The target is a four-helix bundle copper-binding protein from Leptospira. The site is mostly helical, with nonpolar patches bordered by charged and polar side chains, and the design facing it is a 65-residue minibinder. Every structure and binding outcome described here is computed, not measured.

Target sequence: MNRKQFVTNSAALFAGASLLSNLAAEDHKHDPSMKMSSGNSKYSKALMSAIHCKLAAELCLSHCISEMAGGDKSLGSCASSTKEVIAACDAFISLASQNSSFTKKSAQLCAEICQSCAKECKKHADHHKECKDCMESCLSCAKEMAKV

Starting binder: SLSFEEYYRMSADEMFAYIRYLLRNGRIDRDEYDLLYRVIRELRRRLSPVELRFAWAYIMVGMLQ

The predicted pose of the binder on its target:
Amino acid sequence: MNRKQFVTNSAALFAGASLLSNLAAEDHKHDPSMKMSSGNSKYSKALMSAIHCKLAAELCLSHCISEMAGGDKSLGSCASSTKEVIAACDAFISLASQNSSFTKKSAQLCAEICQSCAKECKKHADHHKECKDCMESCLSCAKEMAKV
Amino acid sequence: SLSFEEYYRMSADEMFAYIRYLLRNGRIDRDEYDLLYRVIRELRRRLSPVELRFAWAYIMVGMLQ
Repeated sequence: MNRKQFVTNSAALFAGASLLSNLAAEDHKHDPSMKMSSGNSKYSKALMSAIHCKLAAELCLSHCISEMAGGDKSLGSCASSTKEVIAACDAFISLASQNSSFTKKSAQLCAEICQSCAKECKKHADHHKECKDCMESCLSCAKEMAKV
Repeated sequence: SLSFEEYYRMSADEMFAYIRYLLRNGRIDRDEYDLLYRVIRELRRRLSPVELRFAWAYIMVGMLQ
């Protein structure tokens, strides 16, 4: 897939298939295969949620590493949980984007990992904004994964 | 190129400035610049500011890395 196709497909993922008509003003505005592909993005909400949750987990992991380097060793379990979330979200993003037959199993695992991470992050949410943000993103992501 | 977090912190104005930078430095061609310009414009119209930044970071990391 070339870079322009990646950009176009990604934009439709976030904003929906109607965006494609406004991007392709000079080109094949009536491509049925493009319209049909964009109109079948049945995992769009779950994909957006996984991407959001991955970002929150990355920021939380970076914060946990920084705090542990400064002497606060209590964040180890939170850091480990964020690494699991990142892996599960990446797997779901890849599988759902391909409409894989494994997408539902990936969503189930991702939901369980997100729920576990939210529980760990809750322990630190009052004192660490990044842990609070990660907890909230994980809870939201688990809810969206349950609908897959 | 930049990290996901660095892209995520850009405002819409910074996003437009960044694709001009990429074009001037040969990192993207004119067709890619025109596409990205329209994509930012359309995403901005349809998404909240937070959603726009997220979509932008995802696109830039995937396209350039």

At the start, binder helices 3 and 4 lie against the target's N-terminal stretch, from R3 to E26. Each round mutates the incumbent, the best binder so far.

In round 1, which way does F4E/D31W/E42I shift affinity for the target?

Downward; predicted affinity drops. Binder E42 rests against target L19 and hydrogen-bonds to N22, a bond an isoleucine side chain cannot make. Binder F4 has no consistent contact, and D31 only grazes target K4. The lost hydrogen bond may matter, but the variant cannot be placed reliably, and no mutation is tested alone.

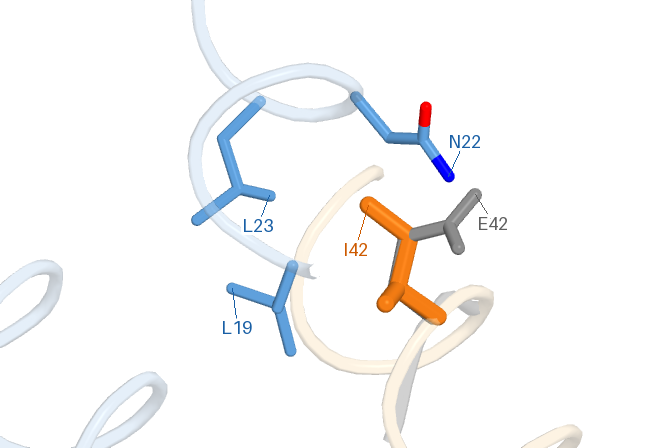
E42I overlaid on the incumbent's pose, with the old side chain gray, the new one orange and target L19, N22 and L23 blue. These views use one predicted model apiece and draw its polar contacts as dashes; the text follows the consensus of the predictions, so the two can differ.

Compared with the incumbent, does F4I/V50L improve binding in round 2?

No, predicted binding is on a par, and the incumbent stays. Unlike the phenylalanine, binder I4 reaches target L55 and L59, while binder position 50 remains without a lasting partner. The binder also shifts, and the new nonpolar contact brings no evident net gain.

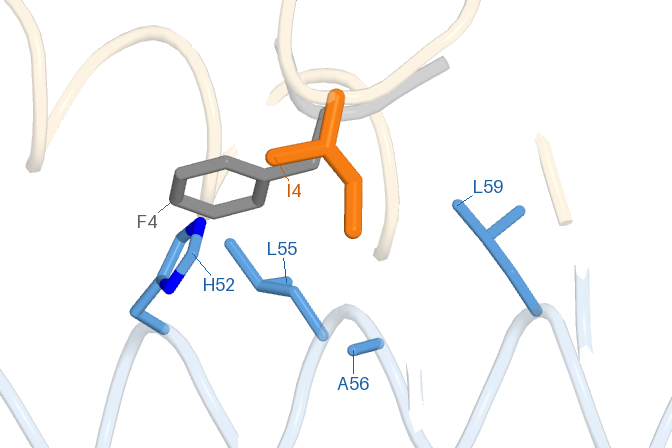
F4I near target L55 and L59, with the old binder overlaid on the new pose.

How does A55V/Y58V change affinity in round 3?

It probably lowers it, and the prediction yields no dependable pose. Binder Y58 spans target F6, S10 and F14, and binder A55 also meets F14. Valine may be too small to replace the ring, too bulky to replace alanine, or unfavorable to the helix because it branches near the backbone.

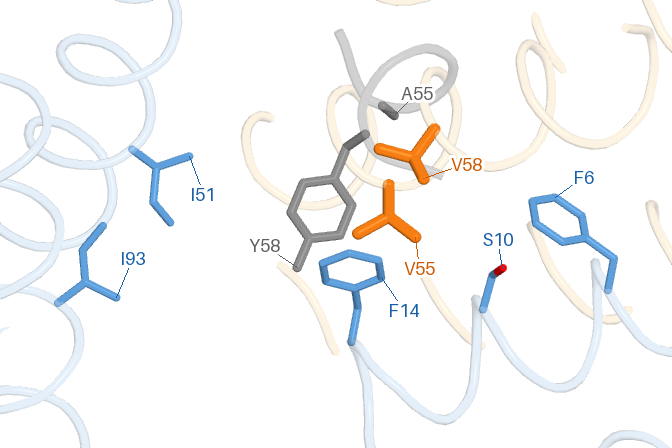
Y58V and A55V beside target F6, S10 and F14.

Does I28M/E32D/L47F leave affinity intact in round 4?

No, predicted affinity drops, and the variant's placement is uncertain. In the incumbent, I28 brushes target R3, E32 forms a salt bridge with that arginine, and L47 sits against target F14 and A15. A shorter aspartate could weaken the bridge, or phenylalanine could crowd its neighbors.

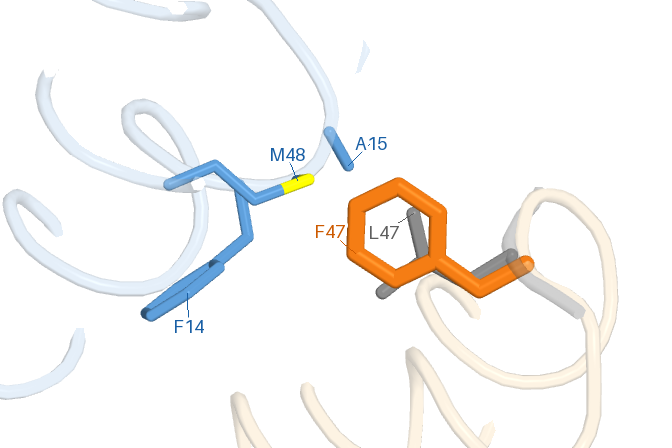
L47F overlaid on the incumbent's pose, near target F14, A15 and M48.

In round 5, which way does D31E/F54I shift affinity?

In neither direction; predicted affinity is about the same, and neither mutation is kept. The longer binder E31 makes a salt bridge with target K4, while binder I54 gives up target F14, keeps I51 and gains M48 and H52. Gains and losses may cancel.

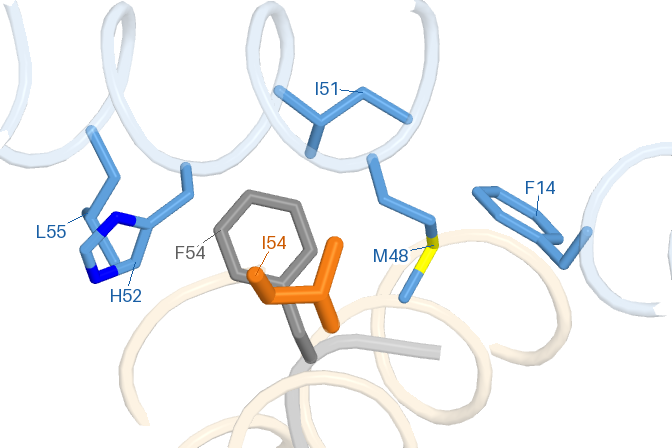
F54I among target F14, M48, I51 and H52.

Compared with the incumbent, does A17V/M63L improve binding in round 6?

Yes, predicted binding improves, and both mutations carry forward. On binder helix 2, A17 has no regular partner, whereas the larger valine reaches the nonpolar target residues L47 and I51. Nearby, binder E14 gains contact with target I51, and binder R20 with target N40. Binder L63 keeps target R3 and V7 but loses F6. This round alone cannot divide the credit.

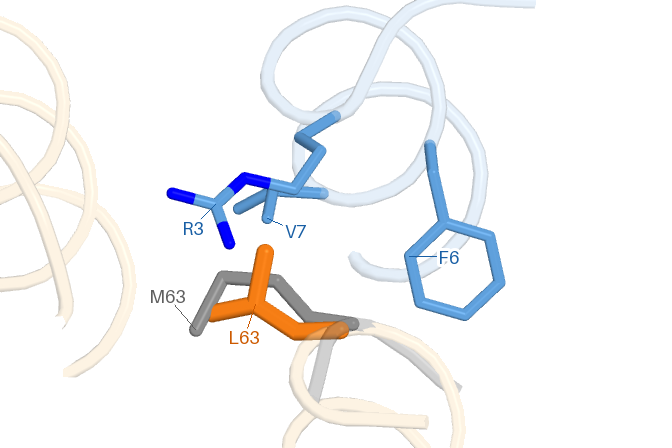
M63L near target R3, F6 and V7, with the old binder overlaid on the new pose.

How does E14R/L35P change affinity in round 7?

It is predicted to lower it sharply, leaving no trustworthy pose. Binder E14 forms a salt bridge with target K54, which arginine could repel, although target D90 offers an opposite charge nearby. Binder L35 lies against target K4 and V7, and proline there probably disrupts helix 3.

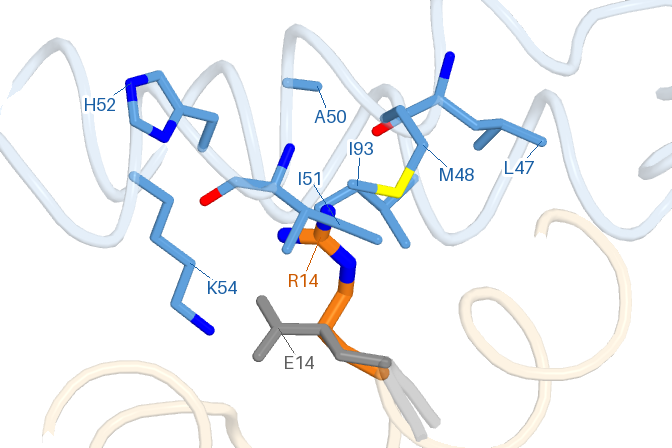
E14R overlaid on the incumbent's pose, near target I51, K54 and I93.

Does L43Y/R46M leave affinity intact in round 8?

No, predicted affinity drops steeply. Binder L43 fits against target A11 and L19, where tyrosine may be too large. Binder R46 lies along target A15 and L19 and donates a hydrogen bond to S18, which a methionine side chain cannot do. Without a reliable pose, both explanations remain inferences.

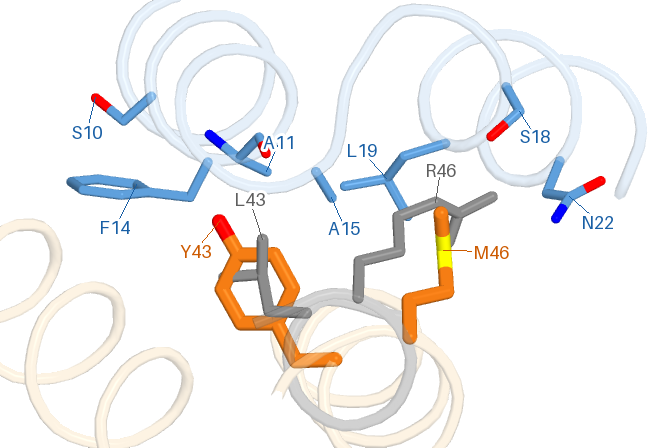
L43Y and R46M beside target A11, A15, S18 and L19.

In round 9, which way does V17A shift affinity?

Downward; predicted affinity drops. Alanine loses the contacts with target L47 and I51, the binder moves, and its E14 parts from target I51 and K54. This single reversal shows that V17 contributes in the model, probably by anchoring helix 2.

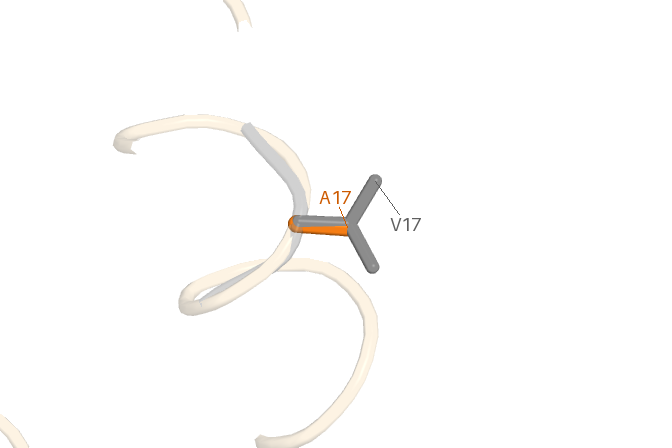
V17A with the old binder overlaid on the new pose and no target residue near enough to draw.

Compared with the incumbent, does R20Y improve binding in round 10?

Yes, predicted binding improves greatly, making this the new incumbent. Binder Y20 keeps the arginine's contacts with target M36 and N40 and adds S41 and S44, while binder E5 gains target L59. A broad ring with a polar tip plausibly suits this mix of methionine and polar side chains.

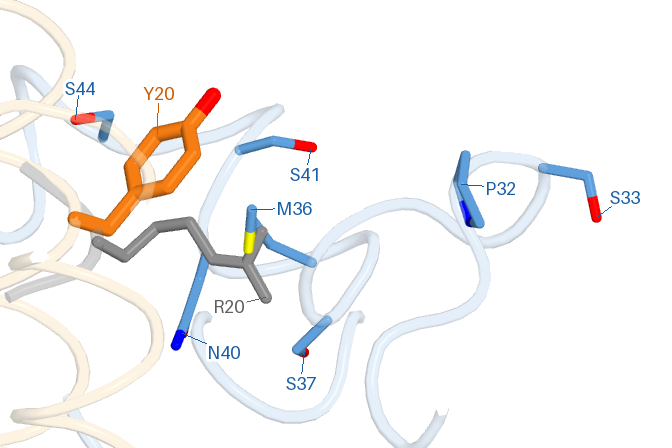
R20Y beside target M36, N40, S41 and S44.

How does Y21L change affinity in round 11?

It is predicted to lower it greatly. Binder Y21 touches target M48, and leucine adds S44 and L47, so the local contacts do not explain the decline. Losses elsewhere may: binder R9 loses its salt bridge to target E58, and binder E14 and Y20 lose target I51 and S44, respectively.

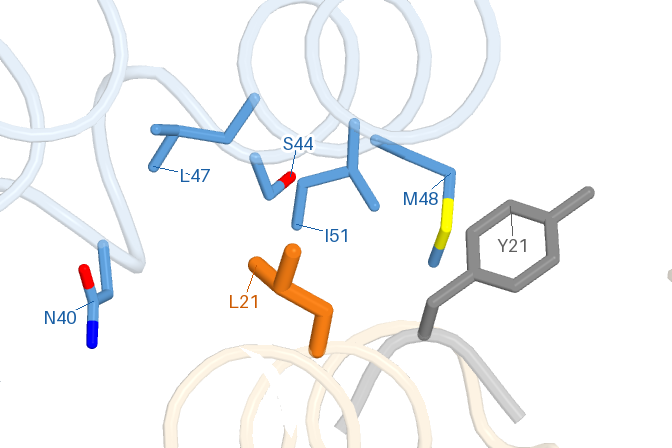
Y21L beside target S44, L47 and M48.

Does I28Q/Y37L/L43Y leave affinity intact in round 12?

No, predicted affinity falls sharply, and no clear pose emerges. In the incumbent, I28 skims target R3, Y37 meets target H30, and L43 meets target A11 and L19. A second large decline involving L43Y suggests crowding, though other mutations accompany it both times.

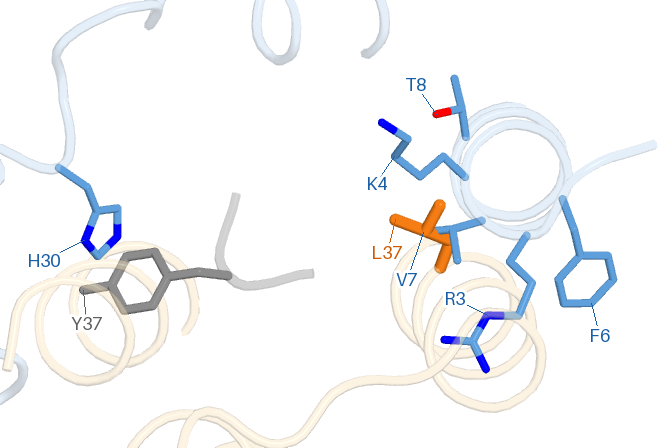
Y37L overlaid on the incumbent's pose, with target H30, R3 and V7 among the residues drawn.

In round 13, which way does Y21R shift affinity?

Downward; predicted affinity drops a long way. Arginine loses target M48 and finds no stable substitute. The binder shifts, separating its E5 from target L59 and its R9 from target E58. A charge seems poorly suited to this largely nonpolar patch.

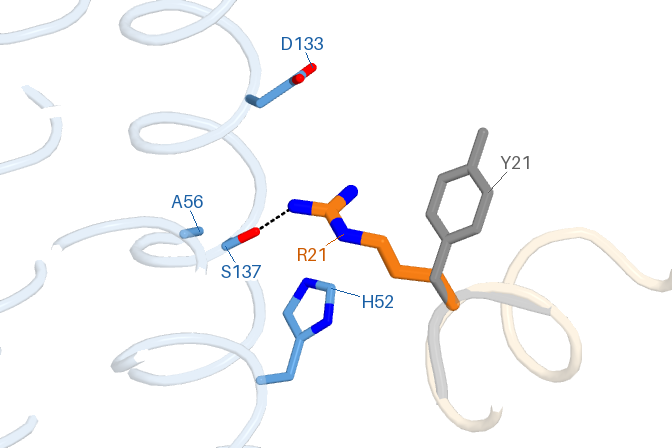
Y21R with the old binder overlaid on the new pose, showing target H52, A56, D133 and S137.

Compared with the incumbent, does Y21L/R24D/N25Q improve binding in round 14?

Yes, predicted binding improves, and all three mutations are kept. Binder L21 again meets target S44, L47 and M48. Binder positions 24 and 25, previously unengaged, now reach the target: D24 hydrogen-bonds to S44, and Q25 grazes M48. Binder Y18 gains target I51, though the bridge from binder R9 to target E58 is again lost. Since Y21L alone fares badly on the same incumbent, R24D, N25Q or both must make the difference.

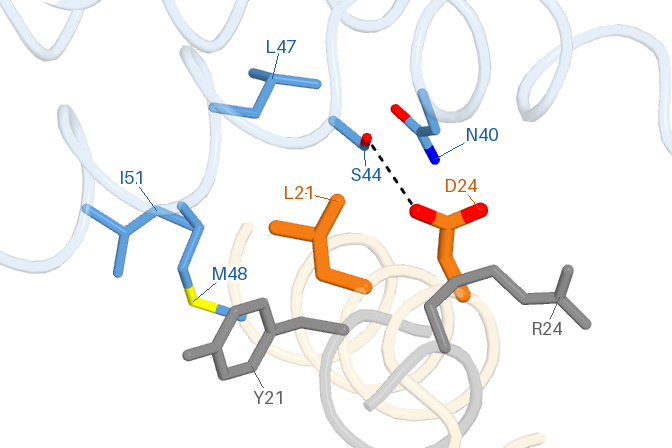
Y21L and R24D beside target S44, L47 and M48.

How does I28L/E32D change affinity in round 15?

It is expected to lower it severely, and the variant has no convincing pose. Binder I28 hardly reaches the target, whereas E32 bridges to target R3 and lies against K4. As in round 4, the shortened acid is a plausible cause, but it is not tested alone.

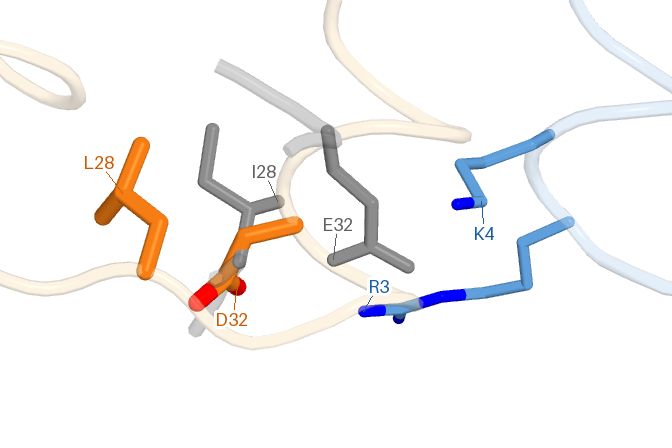
E32D and I28L overlaid on the incumbent's pose, near target R3 and K4.

Does E14L/L21Q/A55I leave affinity intact in round 16?

No, predicted affinity drops heavily. The mutations remove the charge that pairs with target K54, put a polar amide by target L47 and M48, and add bulk beside target F14. Any of these could hurt, and the pose is too uncertain to tell which.

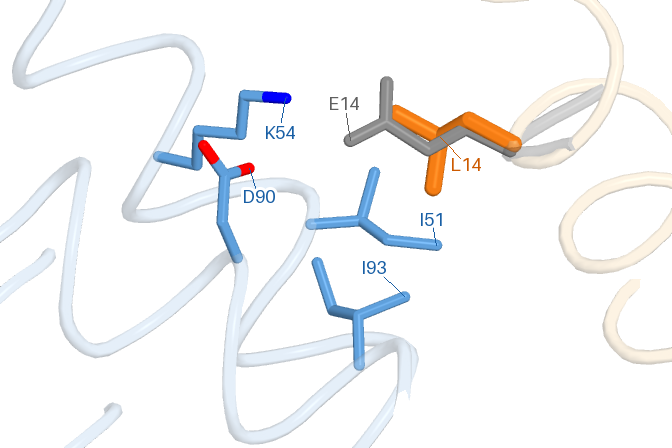
E14L overlaid on the incumbent's pose, near target I51, K54, D90 and I93.

In round 17, which way does E14A/L52F shift affinity?

Upward; predicted affinity rises, and both mutations join the incumbent. Binder A14 gives up the salt bridge to target K54, but touches I51 and I93 and removes a negative charge near D90. Binder R9 regains its bridge to target E58 and binder D13 hydrogen-bonds to target S94, while binder D24 loses its bond to target S44. Binder position 52 has no persistent contact before or after, so E14A is the likelier cause, though L52F could act indirectly.

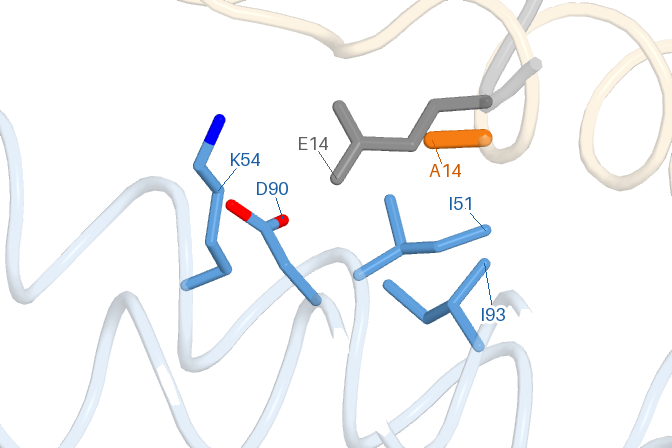
E14A beside target I51, K54, D90 and I93.

Compared with the incumbent, does V39W improve binding in round 18?

No, predicted binding declines greatly. Binder V39 sits against target A11 and L23, and tryptophan trades L23 for V7. Farther away, binder R9 loses its bonds to target K54 and E58, and binder D13 its bond to target S94. The large ring may push the partners out of alignment.

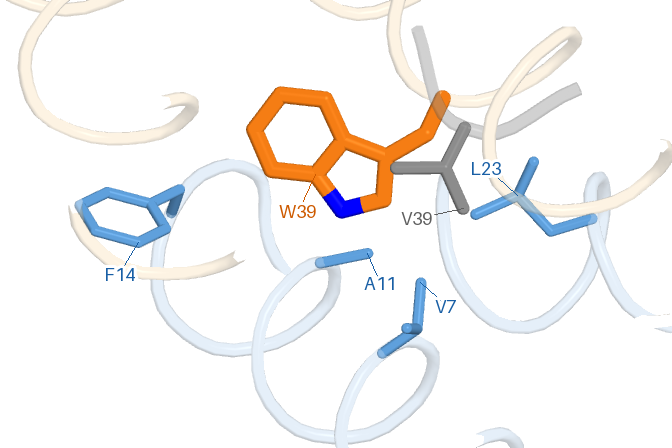
V39W among target V7, A11, F14 and L23.

The best design overall comes from round 17 and carries E14A/A17V/R20Y/Y21L/R24D/N25Q/L52F/M63L. It is predicted to bind far better than the start, with a confidently modelled interface.

Final binder: SLSFEEYYRMSADAMFVYIYLLLDQGRIDRDEYDLLYRVIRELRRRLSPVEFRFAWAYIMVGLLQ

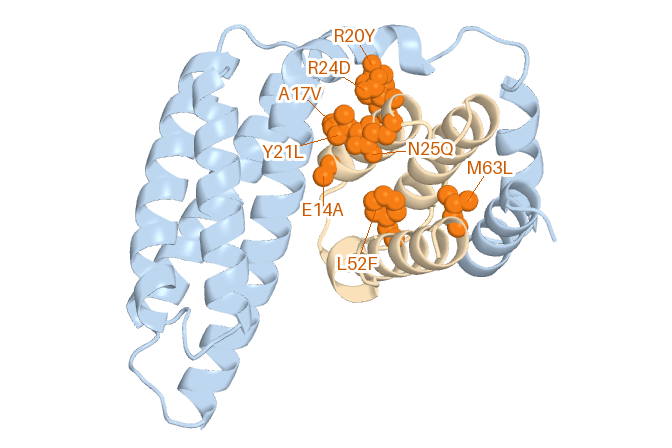
The final complex, with the target pale blue, the binder pale orange and the side chains that differ from the start as orange spheres.

What does this target want from a binder?

The predictions favor preserving the contacts of helices 3 and 4: aliphatic L35, V39 and L43 against target V7, A11 and L23, and small A55 and aromatic Y58 at target F14. Around these, binder E32, E42 and R46 supply polar partners for target R3, N22 and S18, respectively. Much of this evidence comes from combined mutations.

On binder helix 2, the clearest preferences are valine at 17, facing target L47 and I51, and tyrosine at 20, near target N40 and S41. The predictions also favor alanine at 14, tested only with L52F, and leucine at 21 only alongside D24 and Q25.

They disfavor arginine at binder position 21 and tryptophan at 39. Less certainly, because none is tested alone, they also disfavor a shorter acid at 32, proline at 35, tyrosine at 43 and branched side chains at 55.